# Designing an antibody Fv against a DUF2283 protein

The target is a DUF2283 domain-containing protein from Ignisphaera, possibly a single domain of it.

Target sequence: MSGVKLMDEGNEEYVVDLKSLGNAKIIYNSVTDTLHIIIDEGEADKAMLLENNIVVRIRNGRVIEIGIPDITKIIQE

Starting Fv: VH: EVQLVESGGGLVQPGGSLRLSCAASGFTFSGRPMHWVRQAPGKGLEWVASINVGRGWTYYADSVKGRFTISADTSKNTAYLQMNSLRAEDTAVYYCARQYNGGLYYWGQGTLVTVSS VL: DIQMTQSPSSLSASVGDRVTITCRASQRIDYFDLLAWYQQKPGKAPKLLIYSASRLLSGVPSRFSGSRSGTDFTLTISSLQPEDFATYYCQQSYNGRYITFGQGTKVEIK

In silico complex, binder last:
């Protein structure tokens, strides 16, 4: 269907499949205060730190997980 | 080209204060983290503080919490480390660094802080 | 918080030797894949070699490599060169909030 592309500092493109996001598993890790949006399980071949400390795990050029840190701080804003 | 230049180091007595500056060029501050990392003479690297400029969130090592304050002025493209209640163990070269992809890709050349009677 | 235990603290090797430095995280945490390796020569700022545990920064010689097995991370220099005399640090960062460096490994050439 549709995808959203992300660019890292090295100008590599990565795809977020919006259809797969609708089926993502959501887990909260209370130790790290991180909300994990798991699009695909398994090992990443790259992790990417975005501007707002959001971490993206990537396999074969596709995003498989998005981590949103400090989620309790964001909710309180 | 991206450059980071630290300044403000010097000799100070215990209990004193200093403010370090990290002037950035070749990029504009954004939501990517900026860090202060120090190295005591003959010792390893020690993380001191981080700021997420986009969110304004700050993080500190336990050894400096309550004494040091990291900040940034986006209009001057400059990060700061305000150091209060300085102790002899704070003597170190202080580096600022910018993080990309989990690594500290850009480092300044460092500024020496000496805390001695 | 994660502790990074780096070993050995120092080593001596000859030009041409294979050198291995190990860094162990105290526990698995969300983003230990954000592990980096640095080289530091006396009087200079650290220089990034490897990010994301195994990705070589552009311009770094291919004799450097990184790998991960669980919470164990390894930096390998396949054939030590005279310019590789330096101190090496591992560093983890979980999502830009908290950074932990290993204690460092000084590589001396015999």
């Amino acid at each position: 269907m549709s995808g959203v592309k992300l660019m890292d500092e090295g100008n590599e493109e990565y795809v977020v499949d919006l259809k797969s996001l609708g089926n993502a598993k959501i887990i909260y890790n209370s130790v790290t205060d991180t909300l994990h949006i798991i699009i695909d399980e398994g090992e990443a071949d790259k992790a990417m730190l975005l501007e707002n400390n959001i971490v993206v795990r990537i396999r074969n050029g596709r995003v498989i997980e998005i981590g949103i840190p400090d989620i309790t701080k964001i909710i309180q804003e | 080209e991206v450059q980071l230049v630290e300044s403000g180091g010097g000799l100070v007595q215990p209990g004193g204060s200093l403010r370090l500056s990290c002037a950035a060029s070749g990029f504009t501050f954004s939501g990517r983290p900026m860090h202060w990392v120090r190295q005591a003479p003959g010792k390893g690297l020690e993380w001191v503080a981080s700021i997420n400029v986009g969110r304004g969130w700050t993080y500190y090592a336990d050894s400096v919490k309550g004494r040091f304050t990291i900040s940034a002025d986006t209009s001057k493209n400059t990060a700061y480390l305000q150091m209060n209640s300085l102790r002899a163990e704070d003597t170190a070269v202080y580096y600022c660094a910018r993080q990309y992809n989990g690594g500290l890709y850009y480092w300044g050349q460092g500024t020496l802080v000496t805390v001695s009677s | 918080d994660i502790q990074m235990t780096q070993s050995p603290s120092s080593l001596s090797a000859s030009v041409g030797d294979r050198v291995t430095i190990t860094c162990r995280a105290s526990q698995r945490i969300d983003y230990f894949d954000l592990l980096a390796w640095y080289q530091q020569k006396p009087g200079k700022a650290p220089k990034l070699l490897i990010y994301s545990a195994s990705r070589l920064l552009s311009g770094v010689p291919s004799r450097f490599s990184g790998s991960r097995s669980g919470t164990d991370f390894t930096l390998t220099i396949s054939s030590l060169q005279p310019e590789d005399f330096a101190t090496y640090y591992c560093q983890q960062s979980y999502n830009g909030r908290y950074i932990t460096f290993g204690q460092g490994t000084k590589v001396e050439i015999k």

The site lies mostly on strands, which present nonpolar A47, M48, L49 and V55 alongside polar H36, N53 and R57. Loops add acidic E9, E43, D70 and E77, and a helix contributes K73 and I74.

All structures and outcomes here are computed, and none has been tested by experiment. Binder residues are marked VH or VL, and unmarked residues are the target's. Numbering runs sequentially along each chain, without an antibody numbering scheme. Each mutant is built on and compared with the current lead, initially the starting Fv.

## 1. What does VH R32→K do?

Predicted binding is about the same, so the substitution is not kept. In CDR-H1, the arginine forms a salt bridge with E9 and a hydrogen bond to the L49 backbone. Lysine gives up that hydrogen bond but pairs with both E9 and E51, suggesting that either positive side chain suits this acidic patch.

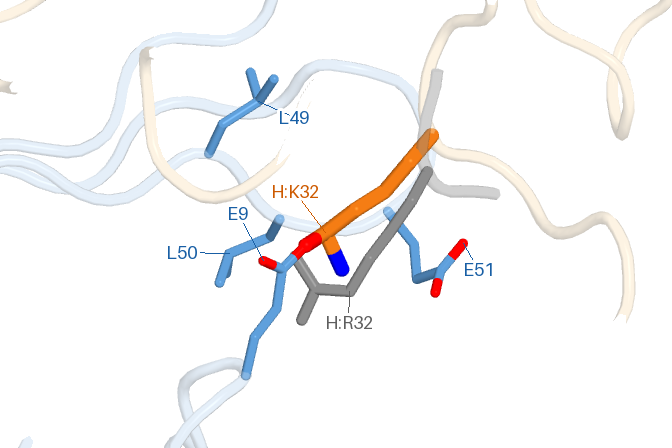
VH R32→K near target E9, L49 and E51, with the old side chain gray, the new one orange and target residues blue. Each close-up shows one of several predicted models, with close polar atoms joined by dashes; the description keeps to bonds found in a majority of the models.

## 2. How does VH N52→D + VL D33→L + VL Y94→N fare?

This mutant is predicted to impair binding and is dropped. Originally, VH N52 hydrogen-bonds to N53 and the E51 backbone, VL D33 pairs with R57, and VL Y94 rests against T32. The model cannot place the mutant reliably, so its contacts are unknown. Losing a salt bridge or adding an acid near E51 could hurt, but no substitution can be singled out.

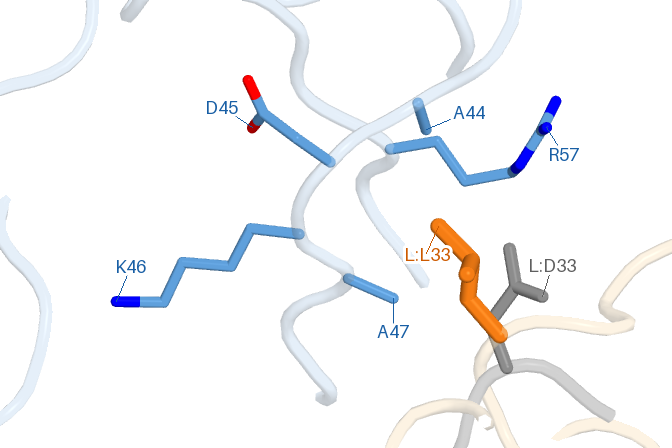
VL D33→L with target K46, A47 and R57.

## 3. What happens with VL N95→T?

The model sees essentially no change in binding, and the current lead stays. Both side chains touch P69 from CDR-L3. The threonine's backbone adds a hydrogen bond to N53, while VL Y31 loses contact with T34 and VL R55 its salt bridge to D45, perhaps an even trade.

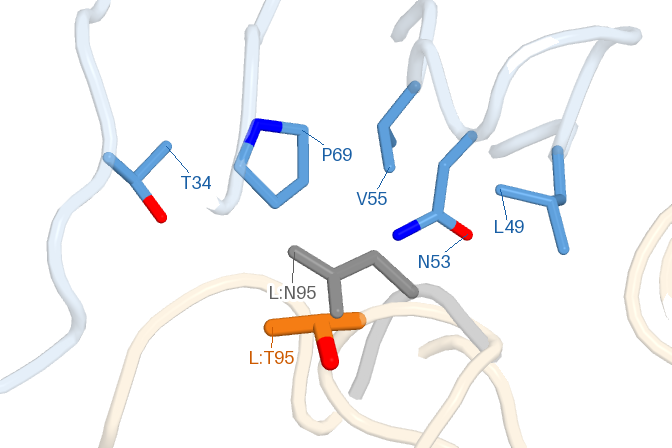
VL N95→T with target N53, V55 and P69.

## 4. What is the effect of VL L34→Y?

The predicted effect is negative, so leucine stays. This CDR-L1 residue lies against A47 on a target strand. The mutant yields no dependable structure, but the larger aromatic side chain may fit this nonpolar spot poorly.

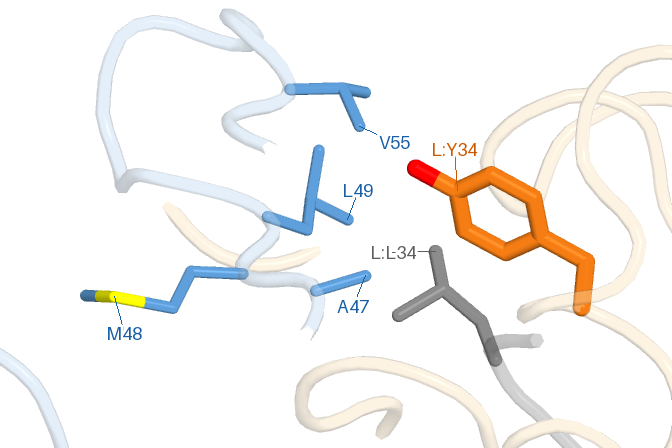
VL L34→Y with target A47, M48, L49 and V55.

## 5. What about VL L34→T?

Threonine is expected to reduce affinity and is set aside. Again the model finds no trustworthy placement. With a larger and a smaller residue both failing, each bearing a hydroxyl, the surface at A47 seems to prefer leucine's size and purely nonpolar character.

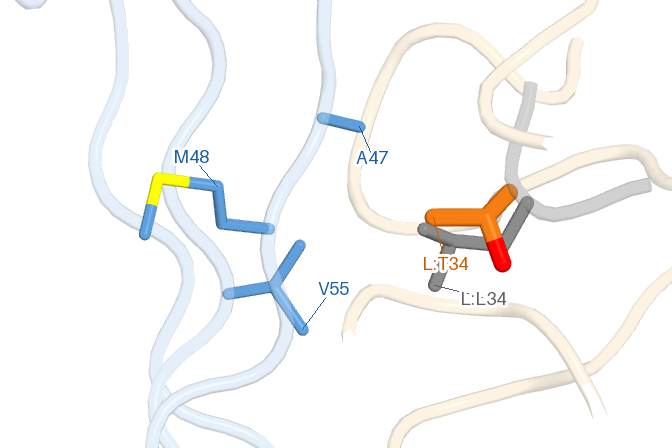
VL L34→T with target A47, M48 and V55.

## 6. How does the complex respond to VH W57→Y?

The substitution is predicted to stabilize the complex, and this mutant becomes the current lead. The CDR-H2 tryptophan lies against D70, K73 and I74. Tyrosine still touches D70 and K73, and adds hydrogen bonds to E77 and the backbones of K73 and I74. It probably suits this end of the helix by combining a ring for packing with a hydroxyl that can donate and accept hydrogen bonds.

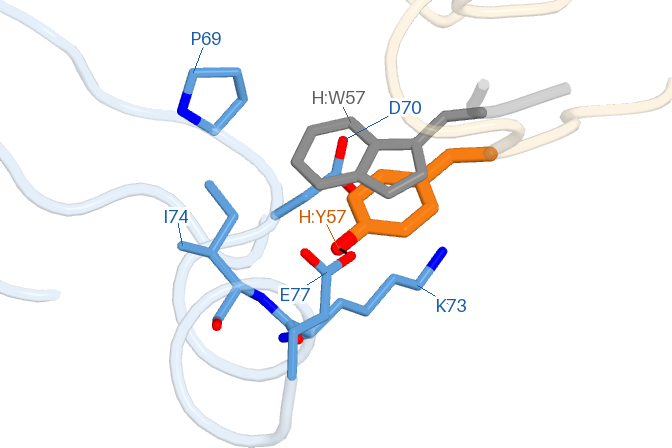
VH W57→Y with target D70, K73, I74 and E77.

## 7. What does VL Y31→F + VL D33→E + VL R55→S do?

Together they are predicted to improve binding, and all are carried forward. In CDR-L1, VL F31 loses the tyrosine's hydrogen bonds to H36, E65 and the G67 backbone, yet still covers H36, V55, R57 and G67. VL E33 preserves the salt bridge with R57. In CDR-L2, VL R55 pairs with E12 but sits near the positive K46, whereas serine hydrogen-bonds to that lysine. Relief of repulsion may help, though the individual contributions cannot be separated.

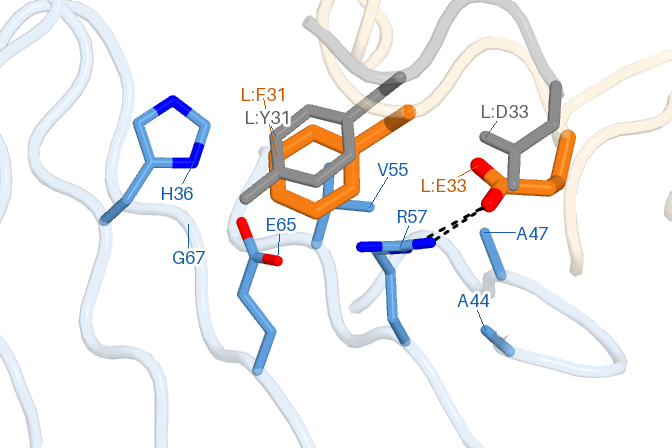
VL Y31→F and VL D33→E with target H36, V55, R57, E65 and G67.

## 8. How does VL G96→D fare?

By the model, this mutant is less likely to bind, so it is discarded. The CDR-L3 glycine only grazes L49 and N53. Aspartate touches N53 and hydrogen-bonds to it through its backbone, but CDR-H1 loses hydrogen bonds to E51 and the L49 backbone. A side chain here may nudge neighboring loops out of position.

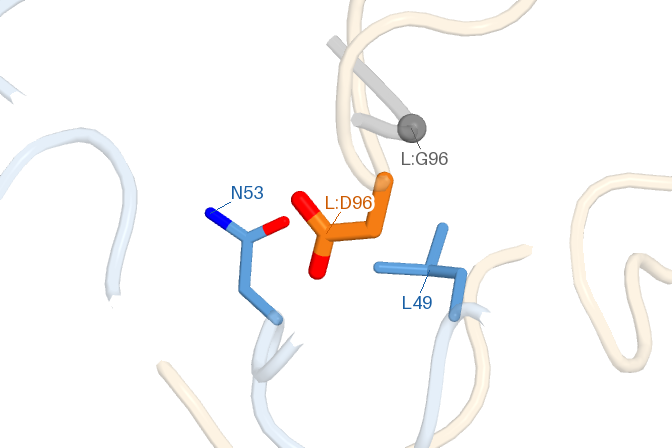
VL G96→D with target L49 and N53.

## 9. What happens with VH P33→N?

The predicted effect is positive, making this the current lead. In CDR-H1, proline's contact with L49 gives way to a hydrogen bond from asparagine to N53. The neighboring VH S30, VH G31 and VH R32 lose polar contacts with E51, so an amide partner for N53 may be worth more than those. Removing proline's backbone constraint could also contribute.

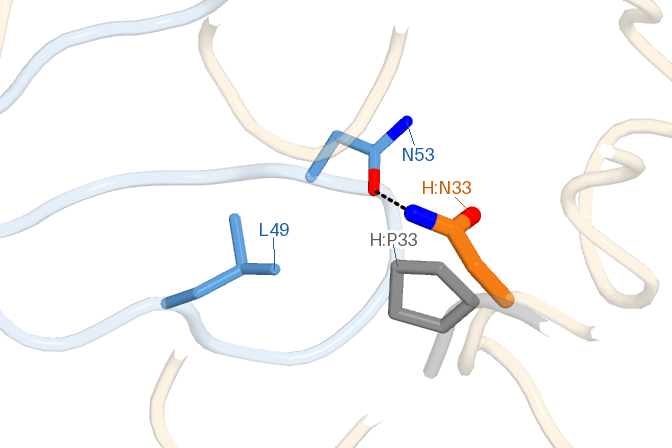
VH P33→N with target L49 and N53.

## 10. What is the effect of VH G102→S?

Serine is predicted to destabilize the complex and is not adopted. Either residue only brushes L49 from CDR-H3. Nearby, the hydrogen bond to the L49 backbone passes from VH R32 to VH N101, and VH G31 loses its backbone link to target N52. These mixed shifts offer no clear explanation, though the loop may need glycine's flexibility.

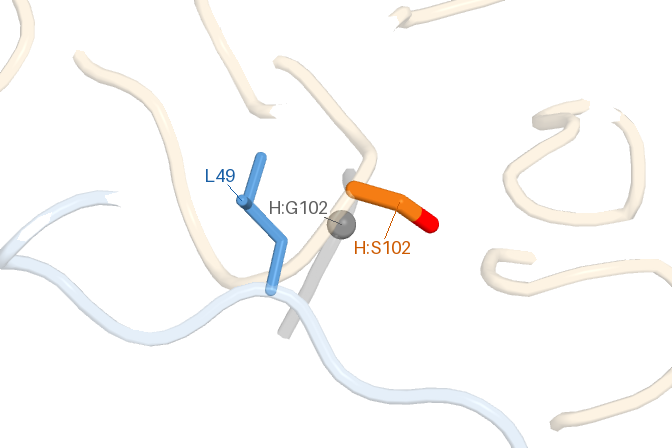
VH G102→S with target L49.

## 11. What does VL L34→Y do in the current lead?

It is expected to reduce affinity sharply, and leucine is retained. Here leucine nestles among A47, M48, L49 and V55, while tyrosine reaches only A47 and V55. VL D30 also loses its hydrogen bonds to N29 and H36. The ring seems to fit the hydrophobic patch badly and disturb the rest of CDR-L1.

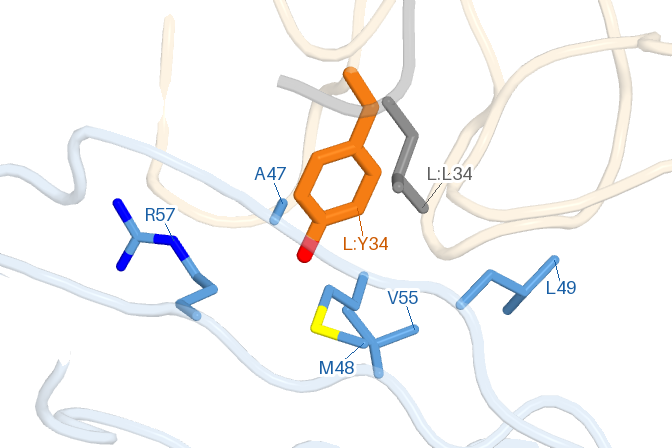
VL L34→Y with target A47, M48, L49 and V55.

## 12. How does VH N52→L + VH Y105→L + VL Y94→D + VL N95→A fare?

The model rates this mutant more likely to bind, and it takes over as the current lead. VH L52 settles against target N52, which the asparagine hardly reaches. VH position 105 has no consistent target contact before or after. VL D94 keeps the tyrosine's contact with T32, and VL A95 keeps P69 but lets go of V55. Elsewhere, VH R98 gains a salt bridge to E9 and VH N101 a hydrogen bond to the L49 backbone. Closer packing by CDR-H2 may help, but the credit belongs to the set.

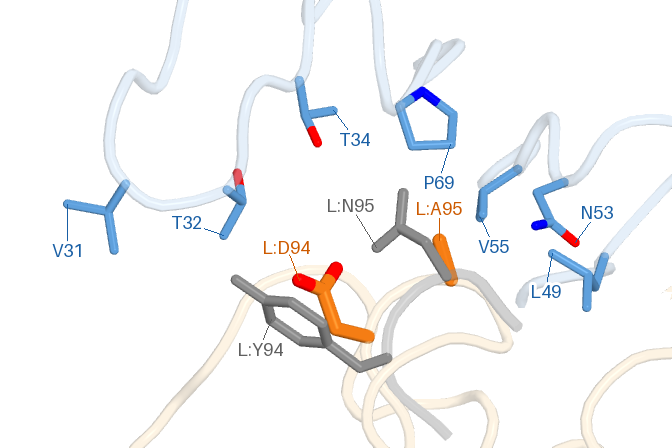
VL N95→A and VL Y94→D with target T32, V55 and P69.

## 13. What happens with VL L57→Q?

Predicted affinity holds about level, so the substitution is left out. Neither residue makes lasting contact with the target from this CDR-L2 position. The new contacts of VH R98 and VH N101 with E9 and L49 disappear at no evident cost, suggesting they are not essential.

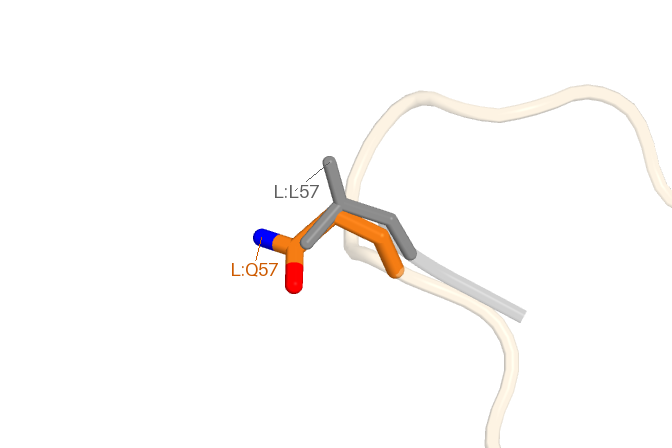
VL L57→Q, with no target residue close enough to be drawn.

## 14. What is the effect of VH G54→S?

The predicted effect is neutral, and glycine stays. Serine gives this previously unengaged CDR-H2 position a hydrogen bond to target N52, but VH R55 stops touching that same residue. One contact apparently just replaces another.

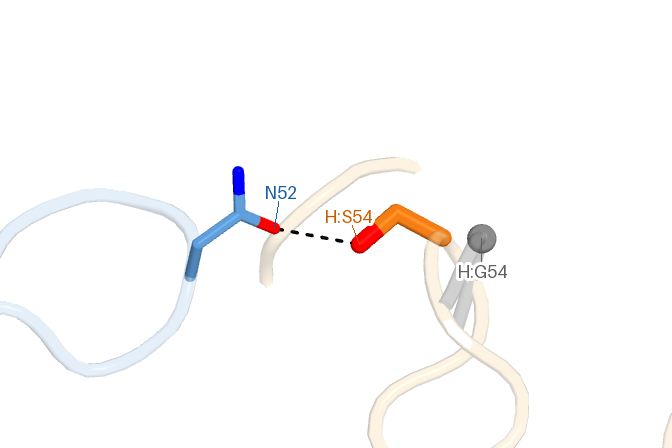
VH G54→S with target N52.

## 15. What does VH G31→R + VH N33→F + VH L52→Y + VH R98→K do?

The combination is predicted to impair binding, and none of it is kept. VH R31 skims E51 and lacks the glycine's backbone hydrogen bond to target N52. VH F33 touches N53 without the asparagine's hydrogen bond, and VH Y52 shifts from target N52 to N53. VH K98 pairs with E51 instead of E9, as does VH R32, which also releases L49 and L50. The added bulk may crowd this region, though no single cause is isolated.

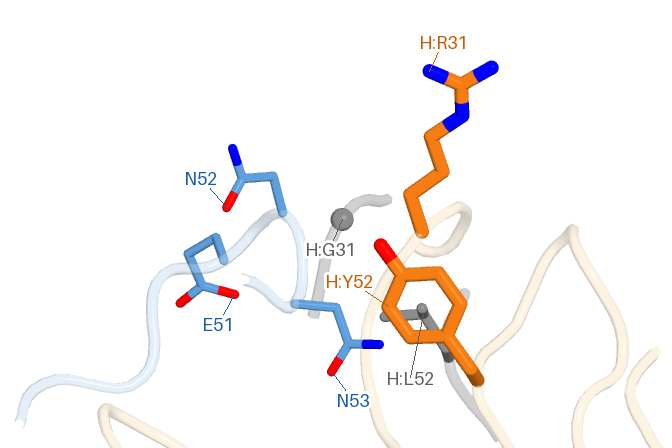
VH L52→Y and VH G31→R with target E51, N52 and N53.

## 16. How does VH S30→G fare?

The complex is predicted to be about as stable as before, so the current lead stands. The CDR-H1 serine makes only glancing contact with E51, and glycine has no steady partner. There seems to be little here to lose.

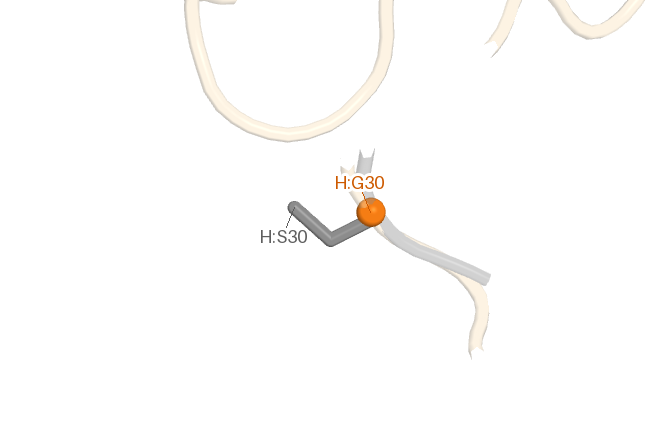
VH S30→G, with no target residue close enough to be drawn.

## 17. What happens with VH V53→P?

Binding is expected to stay much the same, and valine remains. Neither side chain consistently reaches the target, and CDR-H2 appears to tolerate proline here. The salt bridge from VH R98 to E9 again drops out without a clear penalty.

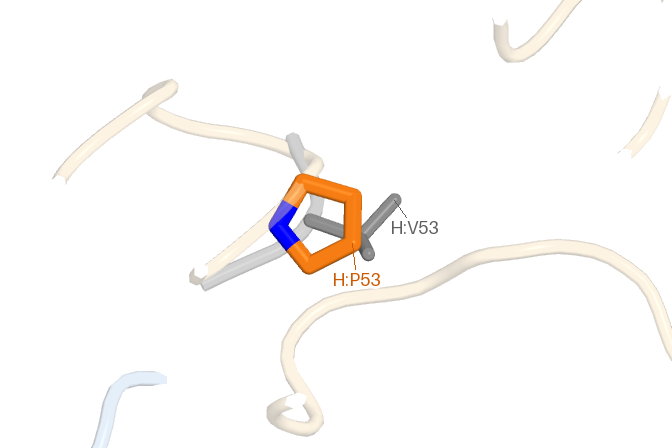
VH V53→P, with no target residue close enough to be drawn.

## 18. What is the effect of VL G96→Q?

Glutamine is predicted to destabilize the complex and is rejected. It presses against L49, which glycine only skirts, and VH R32 rearranges around L50 and E51. The contacts alone do not explain the loss. Since both acidic and neutral replacements do worse despite touching more target, CDR-L3 probably depends on glycine's small size or backbone freedom.

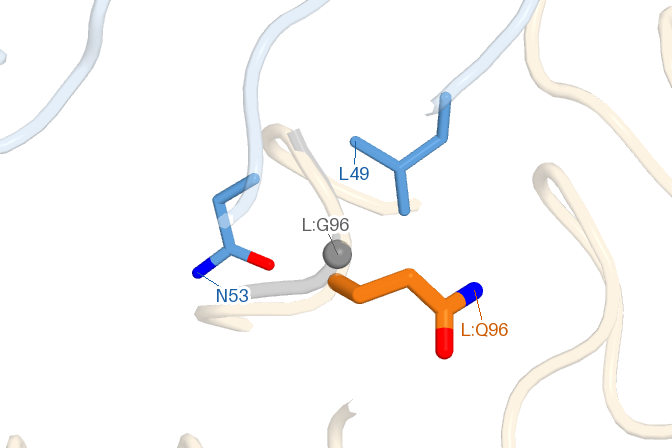
VL G96→Q with target L49 and N53.

## The resulting design

The best design is mutant 12, which also carries the substitutions of mutants 6, 7 and 9. It is predicted to bind far better than the starting Fv, with a confidently modelled interface.

Its sequence: VH: EVQLVESGGGLVQPGGSLRLSCAASGFTFSGRNMHWVRQAPGKGLEWVASILVGRGYTYYADSVKGRFTISADTSKNTAYLQMNSLRAEDTAVYYCARQYNGGLLYWGQGTLVTVSS VL: DIQMTQSPSSLSASVGDRVTITCRASQRIDFFELLAWYQQKPGKAPKLLIYSASSLLSGVPSRFSGSRSGTDFTLTISSLQPEDFATYYCQQSDAGRYITFGQGTKVEIK

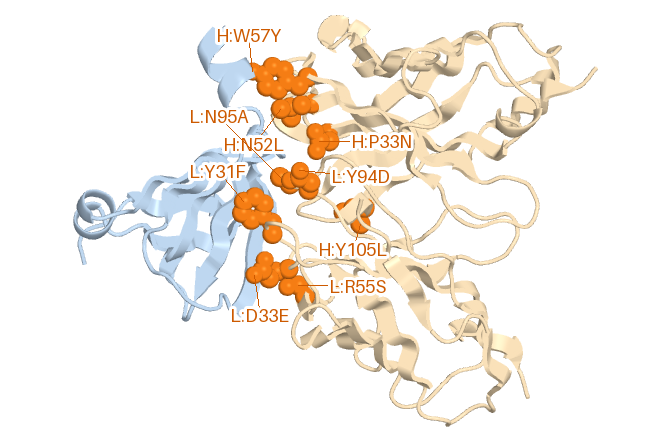
The whole final complex, with the target pale blue, the binder pale orange and side chains that differ from the start as orange spheres.

## What this target wants from a binder

On the strands, the predictions favor leucine at VL 34 against A47, M48, L49 and V55, and an aromatic ring at VL 31 over H36, V55 and R57. They favor polar partners nearby: asparagine at VH 33 for N53, and tyrosine at VH 57 for the helix end and E77.

The modelled interface also matches charges, with a basic residue at VH 32 for E9 and an acid at VL 33 for R57. VL R97 pairs with D70, VL R68 with E43, and VL D30 hydrogen-bonds to N29 and H36, although these positions are never varied. Leucine at VH 52 and serine at VL 55 are supported only within combinations.

The predictions argue against tyrosine or threonine at VL 34, against replacing the glycines at VL 96 and VH 102, and, less certainly, against combining bulky residues around target N52 and N53. An extra contact alone is no guarantee of better predicted binding, especially when a neighbor loses its own.